# Reshaping an antibody interface on a GrxA family glutaredoxin

The surface covered by this antibody Fv consisted of several helices and neighboring loops of a GrxA family glutaredoxin from Pseudomonadota. It presented a mixture of charged, aromatic and aliphatic side chains, along with exposed backbone.

Target sequence: MKITIYGKDSCSYCKRAVELAKQLKSQGHGDYEYIDIVEAGIDAAALGELVGKQVRTVPQIFVEGEPIGGYTELAIFASIQ

Starting antibody: VH: QVQLVQSGAEVKKPGASVKVSCKASGYIFLVYYMEWVRQAPRQGLEWMGEISPLTGITRLNQKFKDRVTMTRDTSTSTVYMELSSLRSEDTAVYYCARDDADLGFDYWGQGTLVTVSS VL: DIVMTQTPLSLSVTPGQPASISCRSSQSDGDSSLDNRLYWYLHKPGQPPQLLIYEISNRASGVPDRFSGSGSGTDFTLKISRVEAEDVGVYYCMQAGKDPYTFGGGTKVEIK

The two are predicted to dock like this:
């Protein structure tokens, strides 16, 4: 399983998502990558194209290439693993 | 329905510790961070820190980091905030609040008055 | 830490008249189109704070449409189009974009 997190270093909710993804990895549930949107030059419009709808916040999280939303959705996913 | 129920009021002397509990119900306890916010008399709201019920990981306001411990008990859906080395300026109402990552602090406990007096 | 400065400190409003509360942050967190974690709370005496506005301009469930939020960058505003008796209390803005989360100093709204 592959988790992709689009976020910013300063974002508290992005830090939550990364912490949870690290825990999932340590439990053998898969791997993750983190994409810093500032470093990558990804603005809200570009991120919305990747997600398939308008986005207003980070993080934006993908599991196996499918957008699942933000931290809350990742936490729901993790709670049933 | 979502409910956060806190432990009752406490009176403490300077130098003591207090431990406030917050029992959650009506939602999936593990999914939402729990926040702690306090308000001293005639003052504003002050964020103290947060805990993930899922991982137990905390982030604490540096102002309190040496004096605050936050824990949780997943079997009872309860979080705890302990403040040590109490001073008179720690007299405040202490609130727990659920943090929905989209909505913010959407549900709050009823508050726990902690009075520190000699 | 991001300092949230609210003005005015208090308002005394005739029922049915508008009110406007300003909140200014000491810094902006990069691209504001993706960092909209600015919230408004109402704290009535004897009750816990209640969420009014999330993400700058969205009303929480059950919040009347006389409340509106706006702003961008470092300047944010809460407006009450017609103040009612039930709106009395202290209003706080909060930022949750950066750790630590910080509240404004509060604005007390009273009926004249």
């Amino acid at each position: 399983m592959k988790i992709t997190i689009y976020g910013k270093d300063s974002c508290s909710y992005c830090k939550r998502a990364v912490e949870l993804a690290k825990q999932l990895k340590s439990q053998g549930h898969g791997d993750y990558e983190y994409i810093d949107i500032v470093e990558a030059g990804i603005d809200a419009a570009a991120l919305g194209e990747l997600v398939g709808k308008q986005v207003r916040t980070v993080p934006q999280i993908f599991v196996e290439g499918e957008p699942i939303g933000g931290y809350t959705e990742l936490a729901i996913f993790a709670s049933i693993q | 329905q979502v409910q956060l129920v806190q432990s009752g009021a406490e009176v403490k002397k300077p130098g003591a510790s207090v431990k406030v509990s917050c029992k959650a119900s009506g939602y999936i306890f593990l999914v939402y961070y729990m926040e702690w916010v306090r308000q001293a008399p005639r003052q504003g709201l002050e964020w103290m820190g947060e805990i993930s019920p899922l991982t137990g990981i905390t982030r604490l306001n540096q102002k309190f980091k040496d004096r605050v411990t936050m824990t949780r008990d997943t079997s009872t859906s309860t979080v705890y905030m302990e403040l040590s080395s109490l001073r008179s300026e720690d007299t405040a109402v202490y609130y727990c609040a659920r943090d929905d990552a989209d909505l913010g602090f959407d549900y709050w406990g009823q508050g726990t008055l902690v009075t520190v007096s000699s | 830490d991001i300092v949230m400065t609210q003005t005015p400190l208090s308002l005394s409003v005739t029922p049915g008249q508008p009110a406007s509360i300003s909140c200014r942050s000491s810094q902006s967190d990069g691209d504001s189109s993706l960092d909209n974690r600015l919230y408004w709370y109402l704290h009535k005496p004897g009750q816990p704070p209640q969420l009014l506005i999330y993400e700058i301009s969205n009303r929480a469930s059950g919040v009347p449409d006389r409340f509106s939020g706006s702003g961008s960058g470092t300047d944010f505003t809460l407006k009450i189009s017609r103040v009612e008796a039930e709106d009395v209390g202290v209003y706080y803005c909060m930022q949750a974009g950066k750790d630590p989360y910080t509240f404004g100093g509060g604005t007390k709204v009273e009926i004249k």

All structures and binding effects described here were computed, not measured. Residues are numbered sequentially along each chain, without an antibody numbering scheme. Antibody residues carry the prefix VH or VL, and unprefixed residues belong to the target. Each round was compared with the parent sequence, meaning the best design up to that point.

## Round 1: VL L34D

VL L34, in CDR-L1, rested against target A44, V55 and R56. Replacing it with aspartate left predicted binding essentially unchanged, and the parent sequence was retained. The aspartate formed a salt bridge with K8, while VL E55 gained one with R56. New polar contacts may have offset the lost hydrophobic packing.

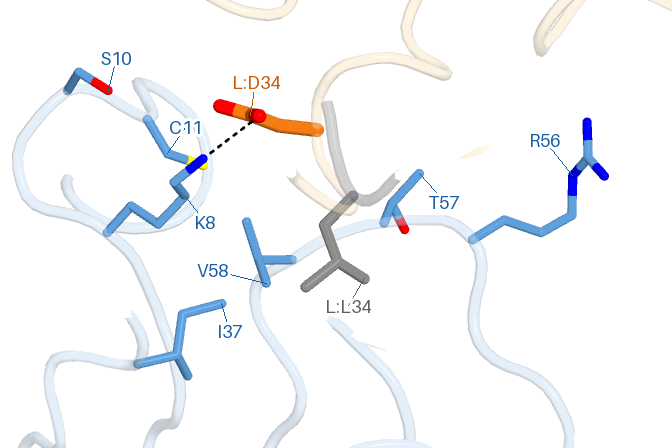
VL L34D near target K8, R56 and V58, with the old side chain in gray, the new one in orange and target residues in blue. Throughout, dashed lines are the polar contacts of just the one model drawn; some don't hold up in repeat predictions, and the text doesn't count them.

## Round 2: VH Y32W + VH D100N + VL L34R

In the parent sequence, VH Y32 of CDR-H1 lay against T72, VH D100 of CDR-H3 grazed Y13, and VL L34 contacted A44, V55 and R56. Together, the replacements greatly reduced predicted binding and were discarded. The variant could not be placed reliably on the target, so no contacts were available to explain the loss or assign it to one replacement.

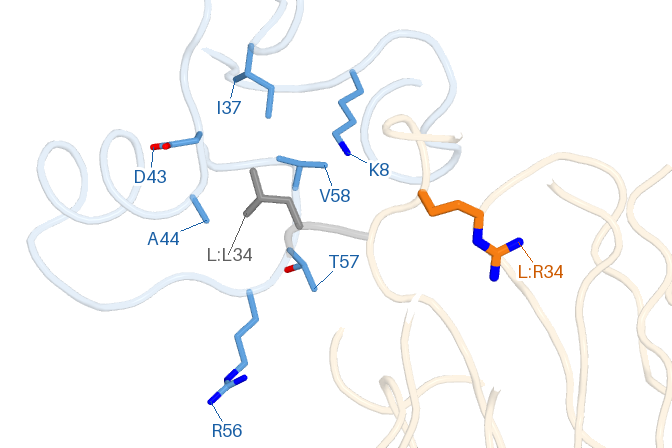
VL L34R near target K8, A44 and R56, with the variant superimposed on the parent's pose.

## Round 3: VL N36D

VL N36, in CDR-L1, made a hydrogen bond to the backbone of R56. With aspartate there, predicted binding was about the same, and the replacement was not kept. The new side chain found no stable partner, suggesting that the original bond contributed little.

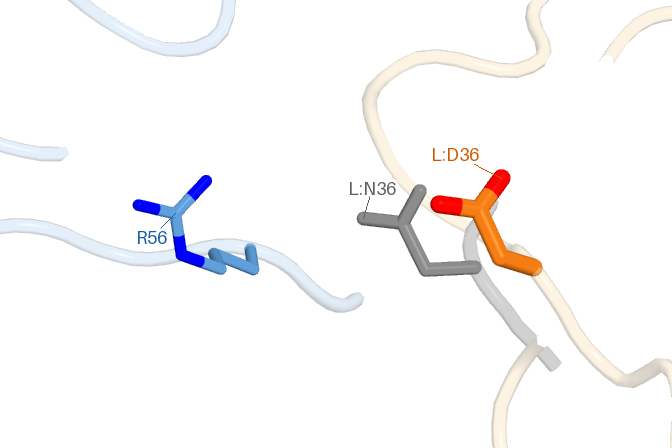
VL N36D beside target R56.

## Round 4: VH Y32F

This replacement removed the hydroxyl from VH Y32, which packed against T72. Predicted binding was effectively unchanged, so tyrosine stayed. Phenylalanine preserved the T72 contact, implying that the ring mattered more than its hydroxyl.

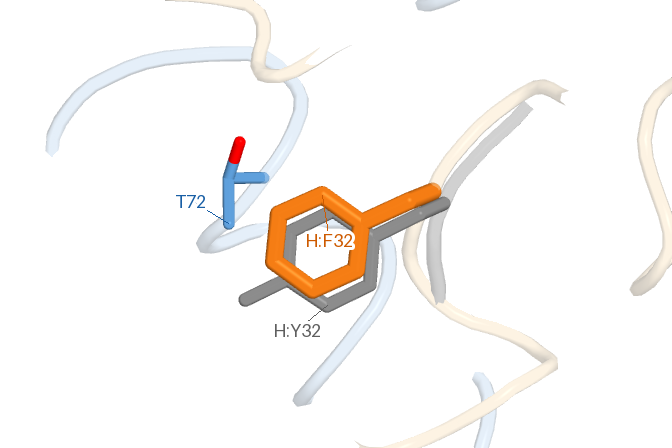
VH Y32F beside target T72.

## Round 5: VL D29S

Serine replaced VL D29, a CDR-L1 residue hydrogen-bonded to S10. The result was little change in predicted binding, and the parent sequence stood. The serine bonded to S10 through its own backbone, so a carboxylate appeared unnecessary here.

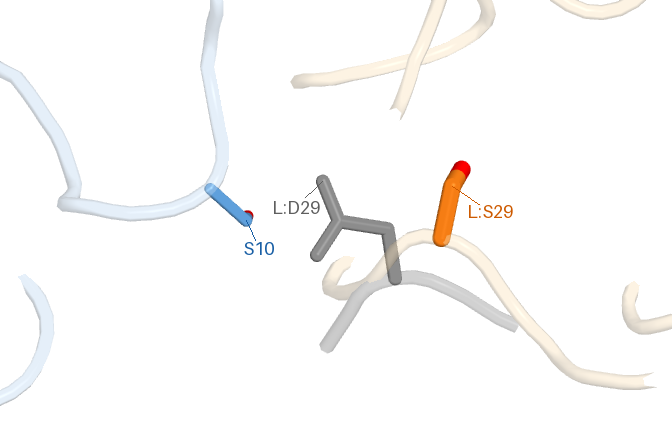
VL D29S beside target S10.

## Round 6: VH A101Y

The small VH A101 of CDR-H3 sat against Y13. Enlarging it to tyrosine reduced predicted binding, and alanine was retained.

The tyrosine reached Y13, V58, P59, G70 and Y71 and formed hydrogen bonds with the loop from T57 to P59. However, VL N36 lost its bond to R56, and VL R37 lost its packing against T57. Accommodating the ring probably disturbed the surrounding fit more than the added contacts could repay.

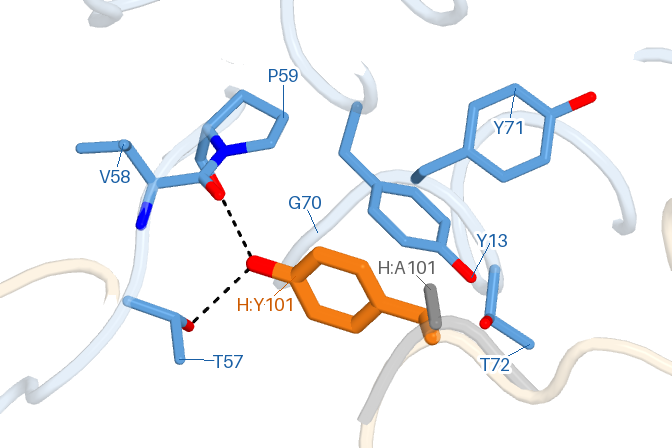
VH A101Y among target Y13, T57, V58, P59 and Y71.

## Round 7: VH V31D

VH V31, in CDR-H1, covered the helical residues A75 and I76. Predicted binding was sharply reduced by aspartate, which was rejected. No dependable model of the complex emerged. A plausible cause was the cost of stripping water from a carboxylate beside a nonpolar patch.

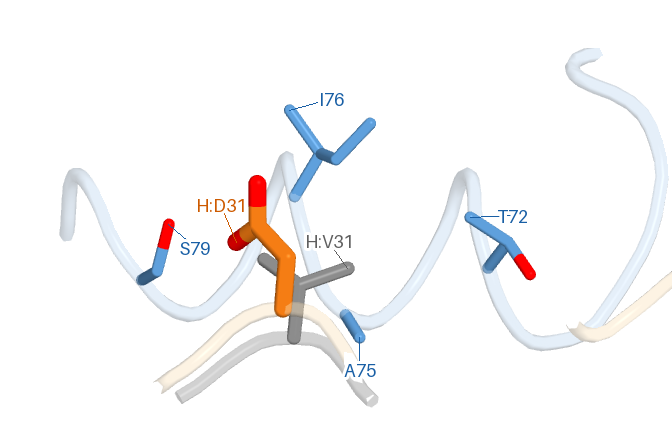
VH V31D near target A75, I76 and S79, with the variant superimposed on the parent's pose.

## Round 8: VH Y33E + VH A101V + VL L34Q

VH Y33 of CDR-H1 had packed against R16 and Y71, VH A101 against Y13, and VL L34 against A44, V55 and R56. The combination showed much reduced predicted binding and was set aside.

The glutamate formed a salt bridge with R16 and a hydrogen bond with Y71, the valine still met Y13, and the glutamine only brushed C11 and V58. Contacts with T72, R56 and T57 disappeared elsewhere. Losing the aromatic ring or crowding CDR-H3 could have contributed, but these effects were not separated.

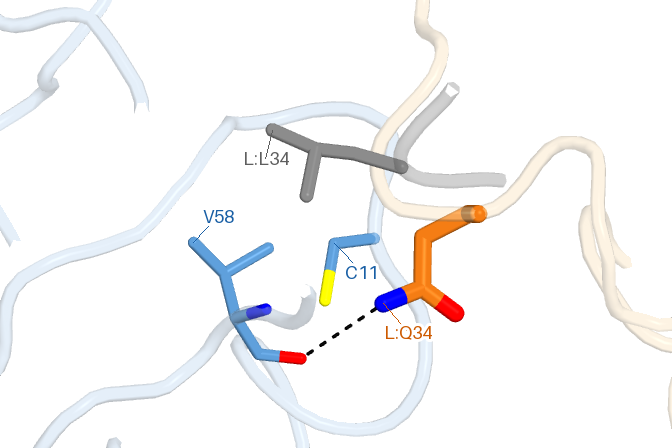
VL L34Q near target C11 and V58, with the parent superimposed on the variant's pose.

## Round 9: VH E50Q

VH E50 of CDR-H2 formed a salt bridge with R16, as did VH E35 and VH D99. When it became glutamine, predicted binding was reduced, so glutamate stayed. The neutral amide made only marginal contact with R16. Because the two side chains are similar in size, the negative charge was probably what counted.

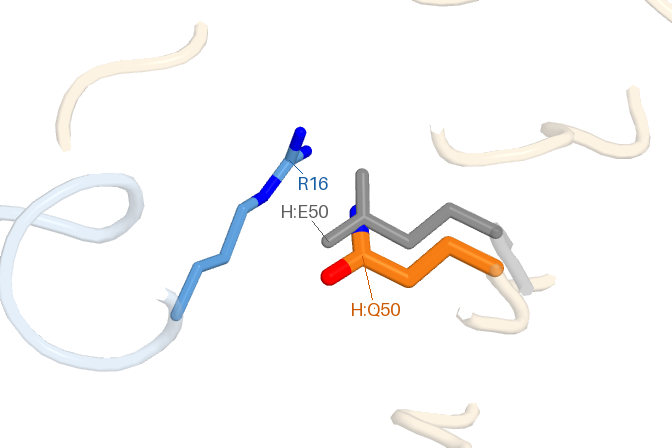
VH E50Q beside target R16.

## Round 10: VH Y32D

Aspartate took the place of the VH Y32 ring that lay against T72. Predicted binding was reduced, and the variant was dropped. The aspartate held no lasting contact, and neighboring VH V31 lost touch with A75. Given the tolerance for phenylalanine, this suggested that a ring here helped seat CDR-H1 on the helix.

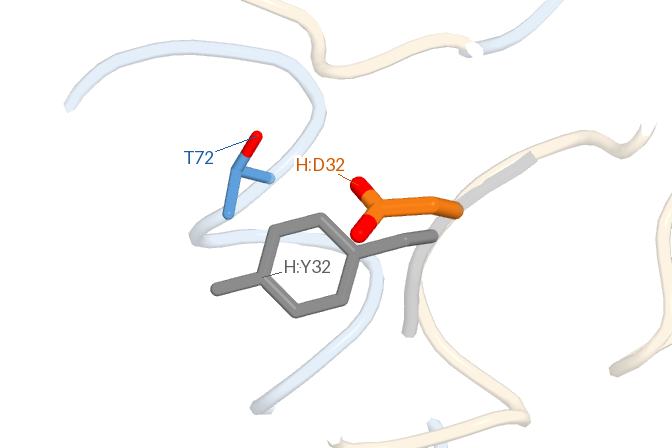
VH Y32D beside target T72.

## Round 11: VH V31S

VH V31, the partner of A75 and I76, was changed to serine. This reduced predicted binding and was not carried forward. Serine still touched both residues and added a hydrogen bond to S79, but VH L54 lost contact with L20. As with aspartate, a less hydrophobic side chain seemed to suit the patch poorly, despite the new bond.

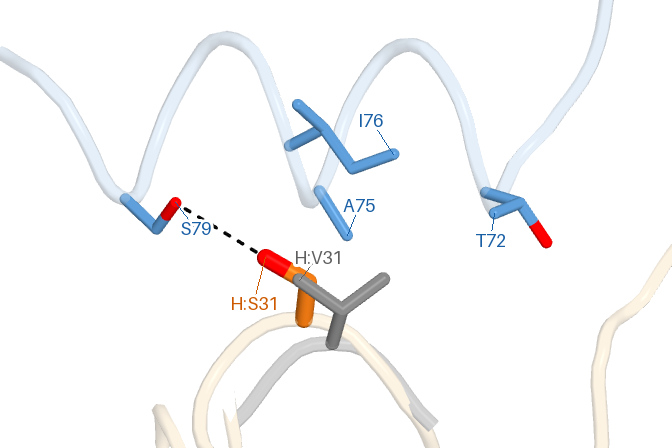
VH V31S near target T72, A75, I76 and S79.

## Round 12: VH A101L

Leucine was substituted for VH A101, next to Y13. Predicted binding was reduced, leaving the parent sequence in place. The leucine contacted Y13, R16 and Y71, but VH D99 lost its hydrogen bond to Y13, and packing against T72 and L20 was also lost. Like tyrosine, it appeared too large to fit without displacing other contacts.

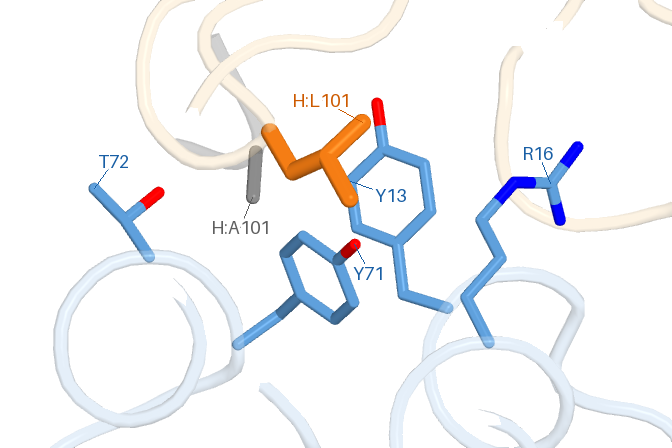
VH A101L among target Y13, R16, Y71 and T72.

## Round 13: VH Y32G + VL R37Y + VL Y101D

Before replacement, VH Y32 touched T72, while VL R37 of CDR-L1 lay against Y13 and T57 and bonded to the V58 backbone. VL Y101 of CDR-L3 contacted S12 and hydrogen-bonded to R16. Changing all three strongly reduced predicted binding, and none was kept.

The new tyrosine met C11 and Y13 and preserved the V58 bond, but the glycine only skimmed Y71 and the aspartate had no steady partner. Removing two interface rings was a likely cause, although the individual costs remained unknown.

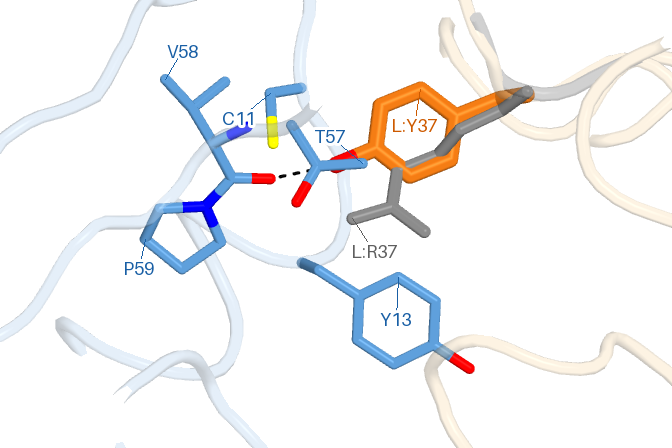
VL R37Y near target C11, Y13, T57 and V58.

## Round 14: VL S32F

VL S32, in CDR-L1, had no consistent contact with the target. Phenylalanine improved predicted binding and entered the parent sequence. Its ring lay against I37, A44, L47 and the stretch from V55 to V58, while VH A101 gained contacts with Y71 and T72. Burial of additional nonpolar surface may have supplied the gain.

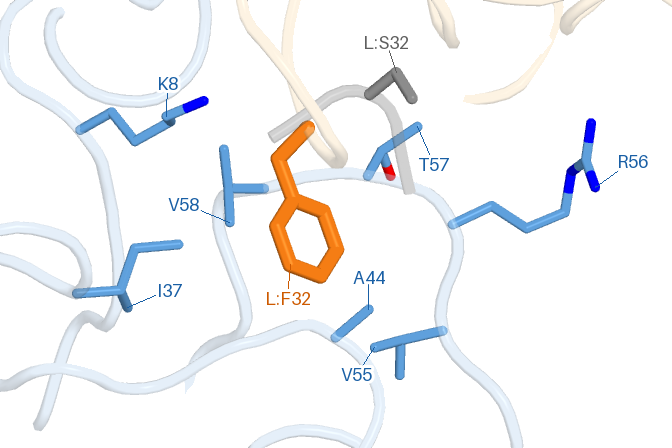
VL S32F near target I37, A44 and V55 to V58, with the parent superimposed on the variant's pose.

## Round 15: VL A96T

VL A96 of CDR-L3 scarcely reached Y13. With threonine in its place, predicted binding was improved, and the replacement was carried forward alongside VL S32F. Threonine both packed against Y13 and hydrogen-bonded to it. A modest increase in size apparently filled available space and put a hydroxyl near a partner.

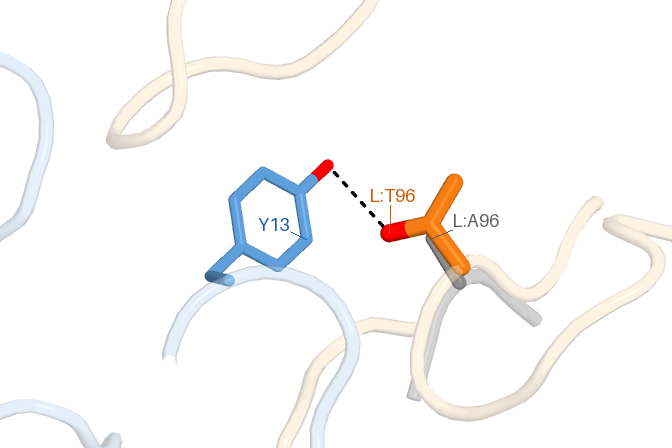
VL A96T beside target Y13.

## Round 16: VL N58R

Arginine replaced VL N58, a CDR-L2 residue without a stable target contact. Predicted binding remained roughly unchanged, and asparagine was retained. The arginine approached the similarly charged R56, while VL E55 gained a salt bridge to that residue. Repulsion and attraction may have balanced.

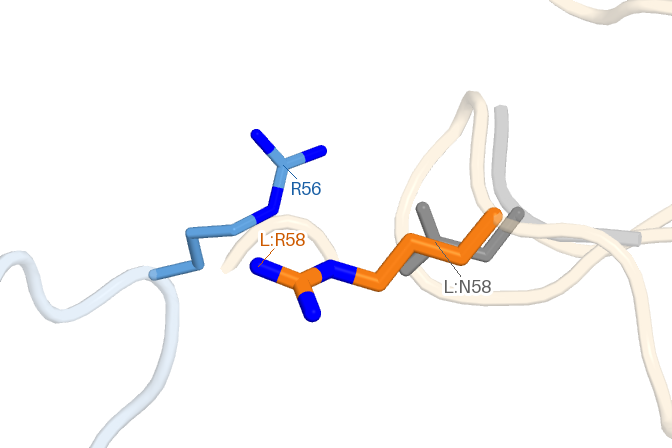
VL N58R beside target R56.

## Round 17: VH V31W + VL F32L + VL D99S

In the model of the current parent sequence, VH V31 covered A75 and I76, VL F32 had shifted to V38 and D43, and VL D99 of CDR-L3 hydrogen-bonded to S12. The combined replacements improved predicted binding, and all were adopted.

Tryptophan packed against I76 and hydrogen-bonded to S79, while VH L54 gained contacts with A75 and S79. VL L32 had no persistent partner and VL S99 only grazed S12, although the backbone of VL T96 now bonded to S12. Better coverage of the helix may have outweighed the lost contacts, but no replacement was tested alone, so the credit belonged to the set.

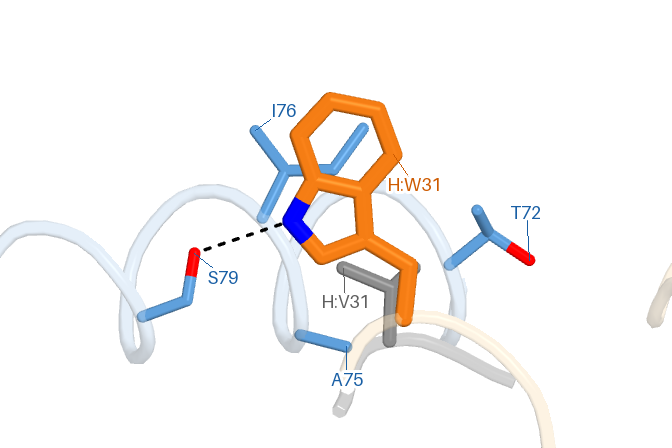
VH V31W near target T72, A75, I76 and S79.

## The resulting design: VH V31W + VL S32L + VL A96T + VL D99S

The variant from round 17 was the best overall. Its predicted binding was greatly improved over the starting antibody, and its interface was modelled with confidence.

Final sequence: VH: QVQLVQSGAEVKKPGASVKVSCKASGYIFLWYYMEWVRQAPRQGLEWMGEISPLTGITRLNQKFKDRVTMTRDTSTSTVYMELSSLRSEDTAVYYCARDDADLGFDYWGQGTLVTVSS VL: DIVMTQTPLSLSVTPGQPASISCRSSQSDGDLSLDNRLYWYLHKPGQPPQLLIYEISNRASGVPDRFSGSGSGTDFTLKISRVEAEDVGVYYCMQTGKSPYTFGGGTKVEIK

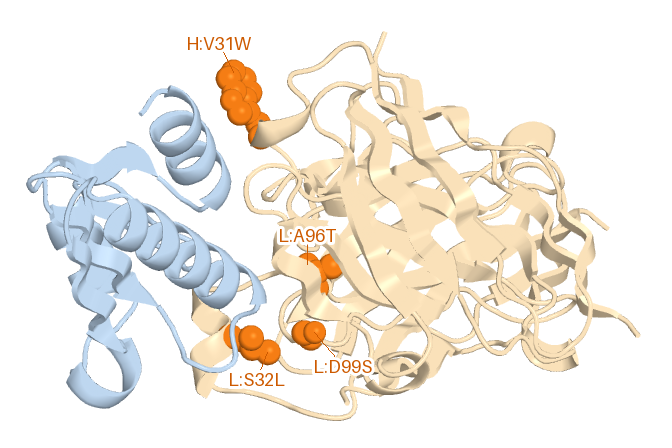
The final complex, with the target in pale blue, the antibody in pale orange and side chains that differ from the start as orange spheres.

## What this target wants from a binder

The predictions favored an interface centered on target R16 and Y13. R16 was met by acidic side chains at VH 35, 50 and 99 and by tyrosines at VH 33 and VL 101. Neutralizing VH E50 was unfavorable, as were combinations that removed either tyrosine. Y13 was best served by a small alanine at VH 101 and a hydrogen-bonding threonine at VL 96, with VL R37 spanning Y13 and the adjacent loop.

Along the helix from T72 to S79, the models preferred tyrosine or phenylalanine at VH 32 and a hydrophobic residue at VH 31, either valine or, within the final combination, tryptophan. CDR-L1 was more permissive, tolerating single replacements at VL 29, 34 and 36. Phenylalanine at VL 32 helped predicted binding, but its contacts varied and the best design carried leucine there.

The predictions argued against aspartate or serine at VH 31, aspartate at VH 32 and bulky side chains at VH 101. At that last position, larger residues touched more of the target yet reduced predicted binding, so added contacts had to be weighed against those they displaced.